The starting design was a 120-residue nanobody directed at a VapC family toxin, part of a type II toxin-antitoxin system from an Acidobacteriota bacterium. It sat on a largely helical surface, making most of its contacts through CDR2. All structures and binding effects were predicted by computer, not measured.

Target sequence: MNDKVFADTLYWVAVLNLKDQWHRQAVETRKLLGEIKIVTTETILIDVLNYFSEYGSLARKSAVDAVRTIMTDEEVEYLPHKSETFSAALDFYEKRLDKGYSLTDCVSMLTIKNLGLQEILTHDNHFEQESLTILL

Starting nanobody: DVQLVESGGGLVQPGGSLRLSCAASGDIFSINIMGWYRQAPGKQRELVATIMSAGYTNYADSVKGRFTISRDNAKNTVYLQMNSLRPEDTAVYYCNAALLGGGGEADDYWGQGTLVTVSS

Backbone model:
Amino acid sequence: MNDKVFADTLYWVAVLNLKDQWHRQAVETRKLLGEIKIVTTETILIDVLNYFSEYGSLARKSAVDAVRTIMTDEEVEYLPHKSETFSAALDFYEKRLDKGYSLTDCVSMLTIKNLGLQEILTHDNHFEQESLTILL
Amino acid sequence: DVQLVESGGGLVQPGGSLRLSCAASGDIFSINIMGWYRQAPGKQRELVATIMSAGYTNYADSVKGRFTISRDNAKNTVYLQMNSLRPEDTAVYYCNAALLGGGGEADDYWGQGTLVTVSS
Repeated sequence: MNDKVFADTLYWVAVLNLKDQWHRQAVETRKLLGEIKIVTTETILIDVLNYFSEYGSLARKSAVDAVRTIMTDEEVEYLPHKSETFSAALDFYEKRLDKGYSLTDCVSMLTIKNLGLQEILTHDNHFEQESLTILL
Repeated sequence: DVQLVESGGGLVQPGGSLRLSCAASGDIFSINIMGWYRQAPGKQRELVATIMSAGYTNYADSVKGRFTISRDNAKNTVYLQMNSLRPEDTAVYYCNAALLGGGGEADDYWGQGTLVTVSS
């Protein structure tokens, strides 16, 4: 039984932003999963901070505090970026030019597959196109 | 605008326990991260623990295993259960709330502080 799920940018943003239409579902889904490891990557956390770059200083400060909490939580497996990650994701991006995937999506898709995971906390339907199970 | 009210501080003997509470009121739609900091005399304010609305937590190494942060989202209240208290835990404990995605103020919010004294 696989006790890990991947979390992408849309999950973290939904959890962090009370006005996000997915906020309630993200919090409730996480609660229903119980004791489980949440896998996320440095690329995802960069994406979270970039999402809040156009917000005011309070929201941006809160995003920093959240990222630090995510990086240190014992139930979160944080994966740092490696140069091989970029190269592999770029190759995958080239093989899916018809799909509209961002490079961040490609990093996530490869990471999920390389770790043998199936489930991802996201509402981004792109992941279903790669036969992954979205949970939001 | 958000107001934070701490309670539960006091005098306790080494090895004892206290439970701090921090109730948030006001424009609370965006309280995403709450936490506890402490400041001992002559020291800088330091992180004790944080908790996100989804339950992710962080603890300072000095309190891991002894302190537990928890949150009641329905009451917008955060708790700090402090067990196995030591004299070095003596400090003023401050509640902090960070707003994200709301129509709030530009900065985070702090309570007035509650004194915890661990002494024979």

Numbering is sequential along each chain, with no antibody scheme applied. In CDR2, Tyr56 hydrogen-bonded to the target's Tyr11 and Arg30, while Thr50, Thr57 and Asn58 bonded to its Thr69, Asp73 and Thr72, respectively. Met52, with Ile33 of CDR1, covered the target's Ala66, and Leu100 of CDR3 lay against its Leu16, Phe52, Ala59 and Ser62. Each step changed the best design so far, called the parent sequence.

## Step 1: M52R/A106N

M52R/A106N came out behind in the prediction. Met52 had covered the target's Leu16, Ala66, Thr69 and Ile70, whereas Ala106 in CDR3 only grazed its Leu58. The variant could not be placed reliably. Burying a charge in that mostly nonpolar patch may have been costly, although neither change was tested alone.

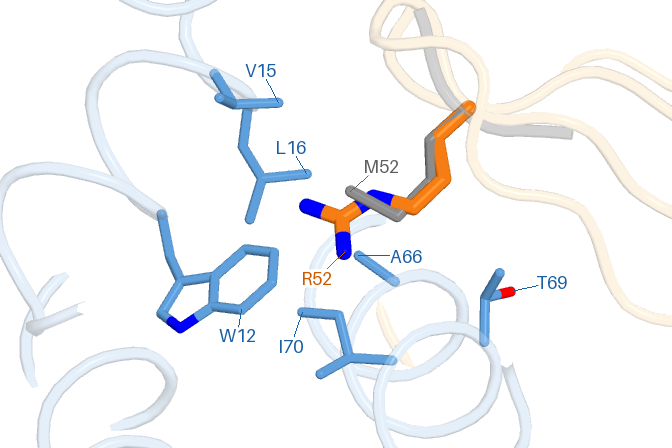
M52R overlaid on the parent's pose near target Leu16, Ala66 and Ile70, with the old side chain gray, the new one orange and target residues blue. Here and below, any dashes link polar atoms that lie close in one sampled model; the discussion ignores those that don't recur across predictions.

## Step 2: A98Y/G101Y

With A98Y/G101Y, predicted binding was reduced. In CDR3, Ala98 had brushed the target's Ser62, and Gly101 its Asn17, Lys19 and Tyr55. No dependable binding mode emerged, perhaps because two aromatic rings crowded the loop.

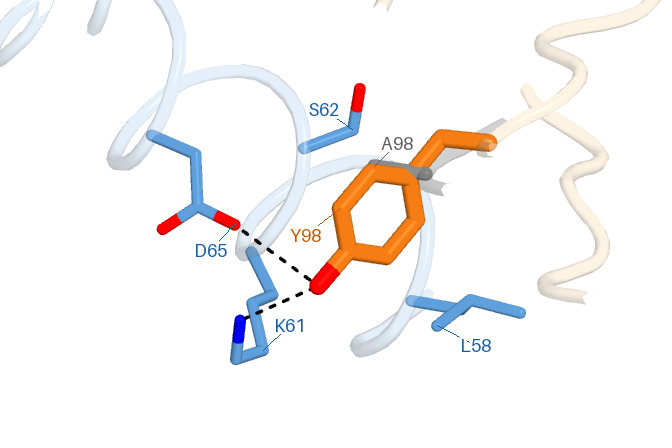
A98Y with target Leu58, Lys61, Ser62 and Asp65.

## Step 3: L99V

L99V came out ahead in the prediction and became the parent sequence. This CDR3 position traded a faint contact with the target's Ser62 for an equally faint one with its Leu18, which hardly explained the gain. The shorter, beta-branched valine may have helped shape the loop.

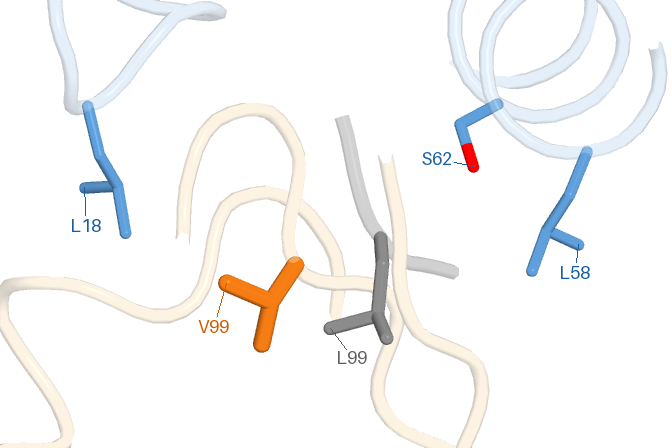
L99V with target Leu18, Leu58 and Ser62.

## Step 4: G55R/A106G

G55R/A106G was predicted to destabilize the complex greatly. Gly55 in CDR2 had skimmed the target's Asp73, and Ala106 in this parent rested on its Leu58 and Ala59. The variant's position was uncertain. Added bulk in one loop or a lost methyl group in the other could have been responsible.

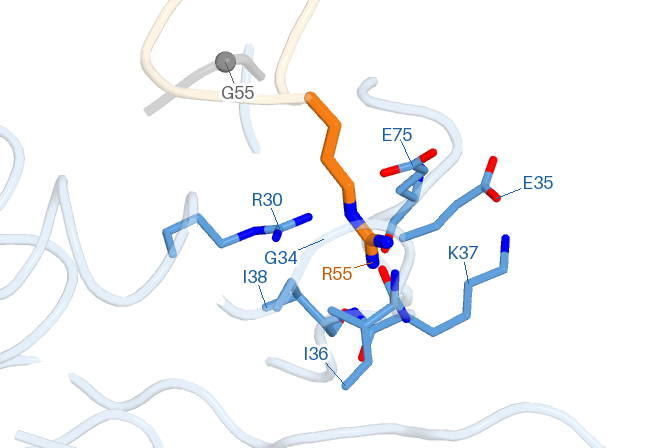
G55R overlaid on the parent's pose near target Arg30, Glu35 and Lys37.

## Step 5: G55R

G55R alone fell far behind in the prediction, so it could account for the preceding loss. Despite the target's acidic Asp73 nearby, arginine gave no credible placement. The CDR2 turn probably needed glycine's small size or backbone freedom.

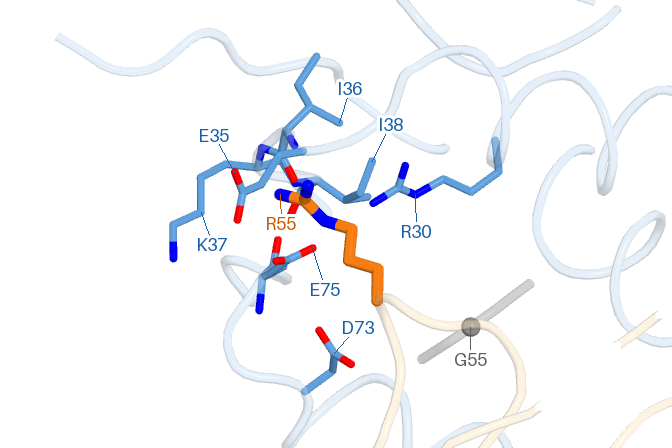
G55R overlaid on the parent's pose near target Arg30, Asp73 and Glu75.

## Step 6: N32L/D108H

Predicted binding was sharply reduced by N32L/D108H. Asn32 in CDR1 had hydrogen-bonded to the backbone of the target's Leu16, and Asp108 in CDR3 had leaned on its Leu58. The new arrangement was unresolved. A leucine side chain cannot form that bond, a plausible cause that this pair did not isolate.

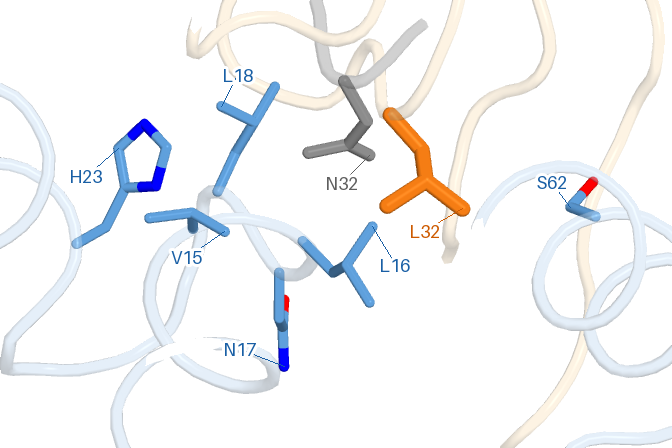
N32L with target Val15, Leu16 and Asn17.

## Step 7: G101L

G101L was predicted to destabilize the complex. Glycine had lightly touched the target's loop from Asn17 to Lys19. With leucine, the nanobody sat differently and position 101 made no consistent contact. Together with step 2, this suggested that bulk suited the position poorly.

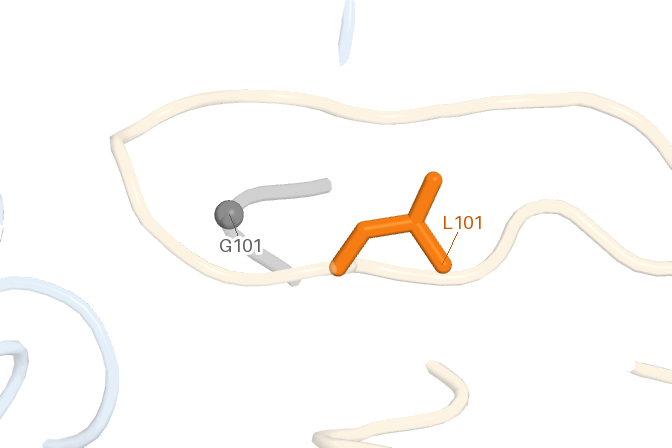
G101L with the old nanobody overlaid on the new pose and no target residue near enough to draw.

## Step 8: L100W

The prediction put L100W behind the parent sequence. Tryptophan kept contact with the target's Phe52 and Ala59 and reached its Asn17 and Tyr55, but lost Leu16 and a backbone-to-backbone hydrogen bond with Leu18. The larger ring apparently gained less than the leucine's close fit had provided.

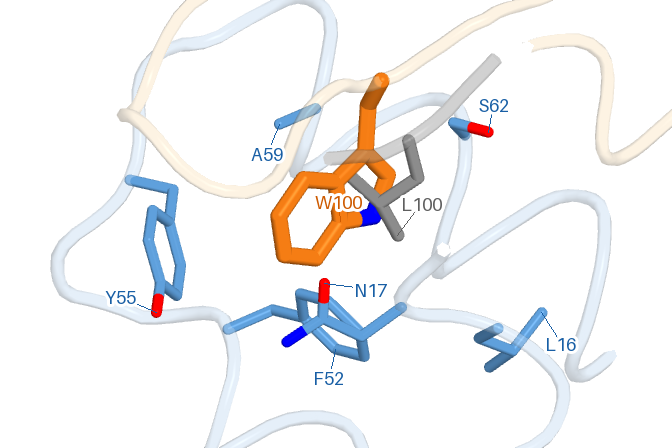
L100W with target Leu16, Asn17, Phe52, Tyr55 and Ala59.

## Step 9: S53G/N58A

S53G/N58A greatly reduced predicted binding. In CDR2, Ser53 had grazed the target's Val15, His23 and Val27, while Asn58 lay on its Thr69 and hydrogen-bonded to its Thr72. No trustworthy complex was obtained. Losing the amide, loosening the loop with glycine, or both may have mattered.

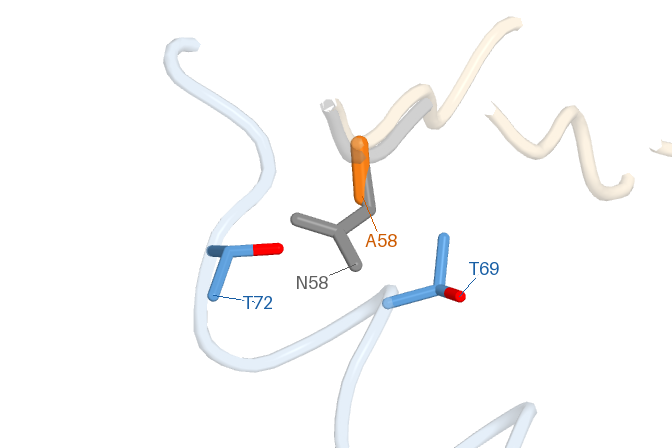
N58A overlaid on the parent's pose beside target Thr69 and Thr72.

## Step 10: M52Y/T57N

M52Y/T57N came out far behind in the prediction. Met52 had filled the patch between the target's Leu16 and Ala66, and the backbone of Thr57 had bonded to its Asp73. The variant had no clear placement. Asparagine could in principle keep a backbone bond, so the rigid tyrosine was the likelier, though unproven, cause.

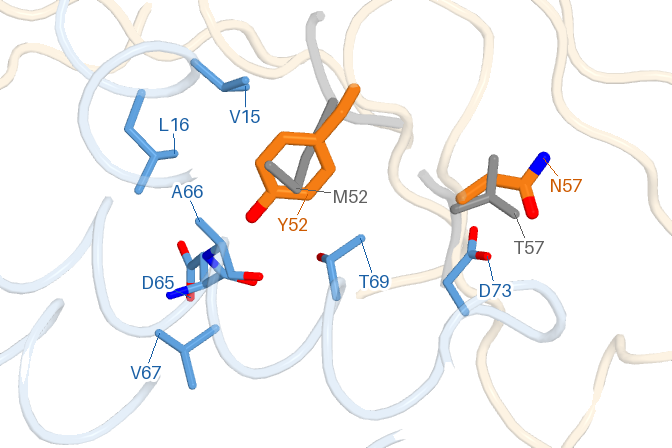
M52Y/T57N overlaid on the parent's pose near target Leu16, Ala66, Thr69 and Asp73.

## Step 11: Y56T

Y56T was predicted to destabilize the complex severely. Tyr56 had nestled among the target's Trp12, Ile38, Asp73 and Val76 while hydrogen-bonding to its Tyr11 and Arg30. Threonine left the binding mode in doubt, presumably being too short to fill the space or reach those partners.

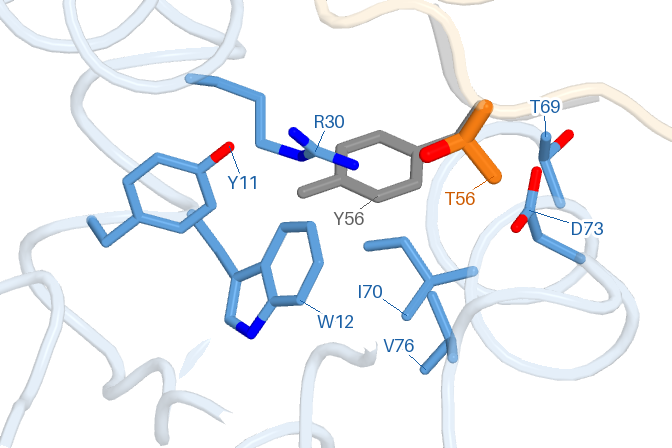
Y56T overlaid on the parent's pose near target Tyr11, Trp12, Arg30 and Val76.

## Step 12: I33E

For I33E, predicted binding was much reduced. Ile33 had rested against the target's Asp65 and Ala66, and the variant found no convincing position. Glutamate would have replaced a nonpolar contact with a negative charge beside an aspartate, probably an unfavorable exchange.

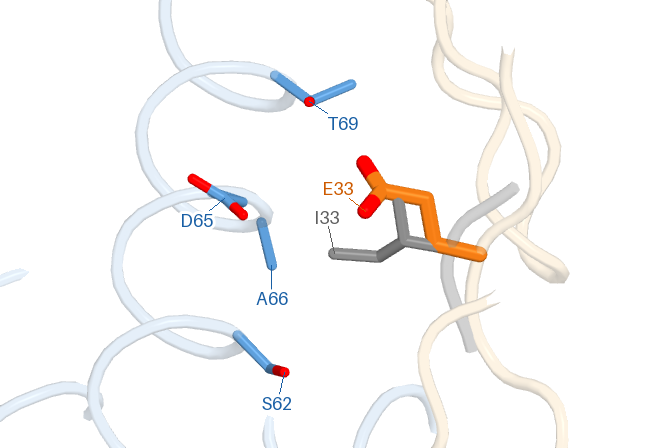
I33E overlaid on the parent's pose near target Asp65 and Ala66.

## Step 13: F29Y

F29Y finished far behind in the prediction. Phe29 in CDR1 had lain against the target's Arg24, and with tyrosine the complex was poorly defined. That contact did not explain why one added hydroxyl cost so much.

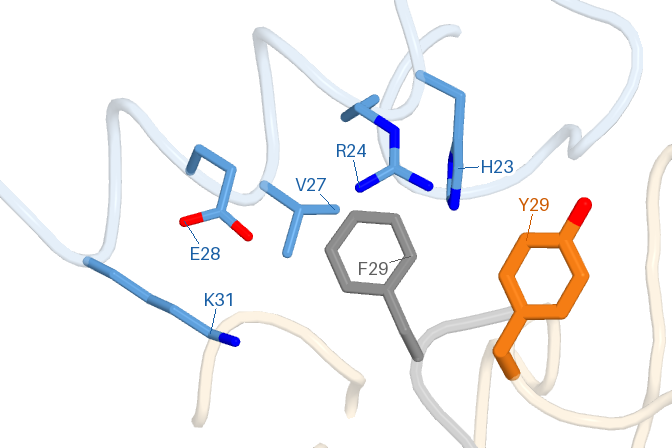
F29Y overlaid on the parent's pose near target His23, Arg24 and Val27.

## Step 14: N32Y/A98Q

A large drop in predicted binding followed N32Y/A98Q. The parent's Asn32 had bonded to the target's Leu16 backbone, and Ala98 had just reached its Ser62. No reliable placement remained. As in step 6, losing the small amide was a possible cause, again confounded by a second change.

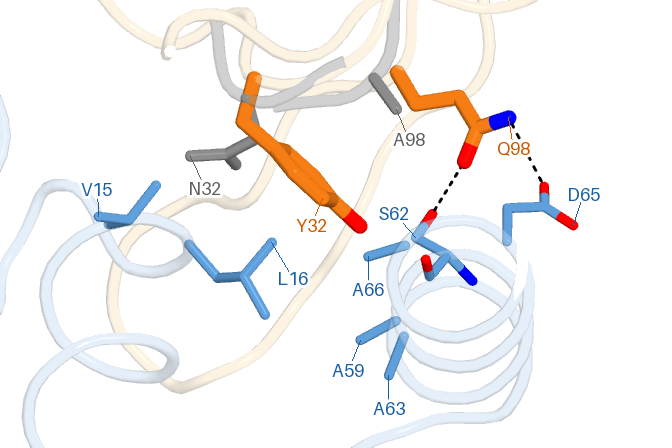
N32Y/A98Q with target Leu16, Ser62 and Asp65.

## Step 15: A54T/A98R

A54T/A98R was predicted to destabilize the complex strongly. Ala54 in CDR2 had sat against the target's Val15, and Ala98 near its Ser62. The variant's orientation was unsettled. Either site may have lacked room, for threonine's branch or for arginine's length.

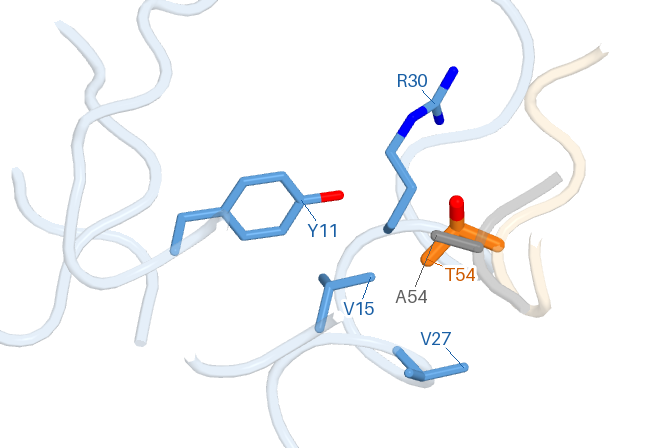
A54T overlaid on the parent's pose near target Val15, Val27 and Arg30.

## Step 16: Y56L

Y56L trailed far behind in the prediction, with no secure placement. Leucine offered a nonpolar surface for the target's Trp12 and Val76 but could not bond to its Tyr11 or Arg30. With step 11, this implied that the site needed tyrosine's ring, its hydroxyl at the tip, or both.

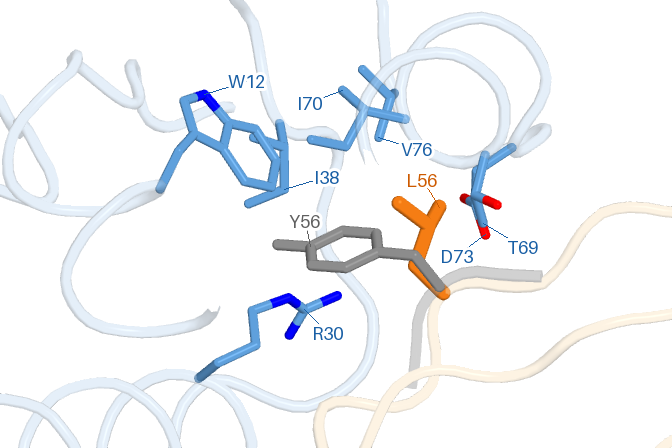
Y56L overlaid on the parent's pose near target Trp12, Arg30 and Val76.

## Step 17: A98E/D108H

With A98E/D108H, predicted binding was greatly improved, and the variant became the parent sequence. Where alanine had only brushed the target's Ser62, Glu98 hydrogen-bonded to it and also touched its Asp65, despite their like charges. His108 kept the old contact with the target's Leu58, added Lys61, and hydrogen-bonded to Ser62 and the Leu58 backbone.

Elsewhere, Ile33 gained contact with the target's Leu16 and Ser62, and the Gly102 backbone bonded to its Lys19, while Phe29 left Arg24 and Met52 left Ile70. The new polar network probably secured CDR3 against the helix, but neither change could be credited alone. His108 had also been present in step 6, so its value may have depended on keeping Asn32 or adding Glu98.

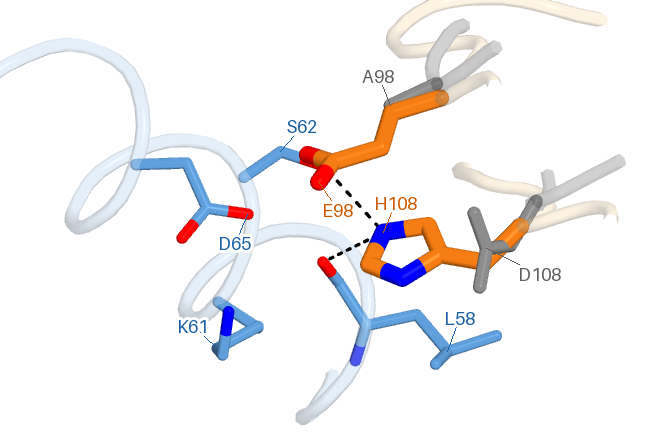
A98E/D108H with target Leu58, Lys61, Ser62 and Asp65.

## Step 18: A54F/G101L

A54F/G101L came out far behind in the prediction. Ala54 had been in light contact with the target's Val15, and Gly101 with its Asn17, Leu18 and Lys19. The variant could not be positioned with confidence. Leu101 had already been unfavorable in an earlier parent, and Phe54 may have added crowding.

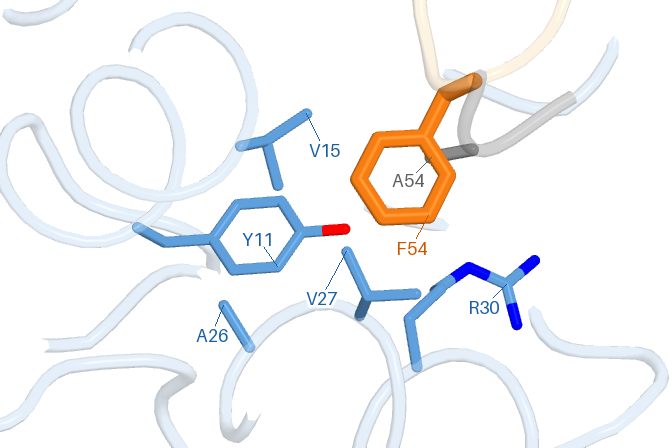
A54F with target Tyr11, Val15, Val27 and Arg30.

## The resulting design

The best design carried A98E/L99V/D108H, all in CDR3. It came out far ahead of the start in the prediction, with moderate confidence in its modelled interface.

Final nanobody: DVQLVESGGGLVQPGGSLRLSCAASGDIFSINIMGWYRQAPGKQRELVATIMSAGYTNYADSVKGRFTISRDNAKNTVYLQMNSLRPEDTAVYYCNAEVLGGGGEADHYWGQGTLVTVSS

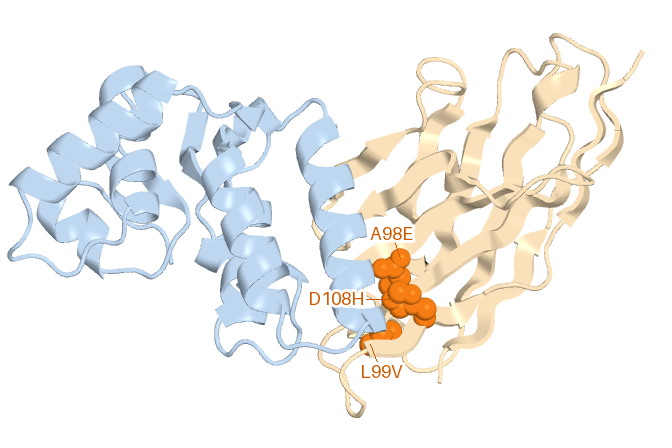
The final complex, with the target pale blue, the nanobody pale orange and the changed side chains as orange spheres.

On this target, the predictions favored a CDR2 anchor built on tyrosine at nanobody position 56, bonded to the target's Tyr11 and Arg30 and preceded by glycine. They favored nonpolar side chains at nanobody positions 33, 52 and 100 (isoleucine, methionine and leucine) over the target's Leu16, Phe52, Ala59 and Ala66. Small polar groups at nanobody positions 32, 50 and 58 supplied hydrogen bonds around this core. In CDR3, the preferred combination was Val99 with Glu98 and His108, the latter two both bonded to the target's Ser62.

The predictions argued against replacing the nanobody's Tyr56 or Phe29, putting large side chains at its glycines 55 and 101, enlarging Leu100, or placing an acid at position 33. On the weaker evidence of paired changes, they also favored keeping its Asn32, Met52, Asn58 and the small Ala54.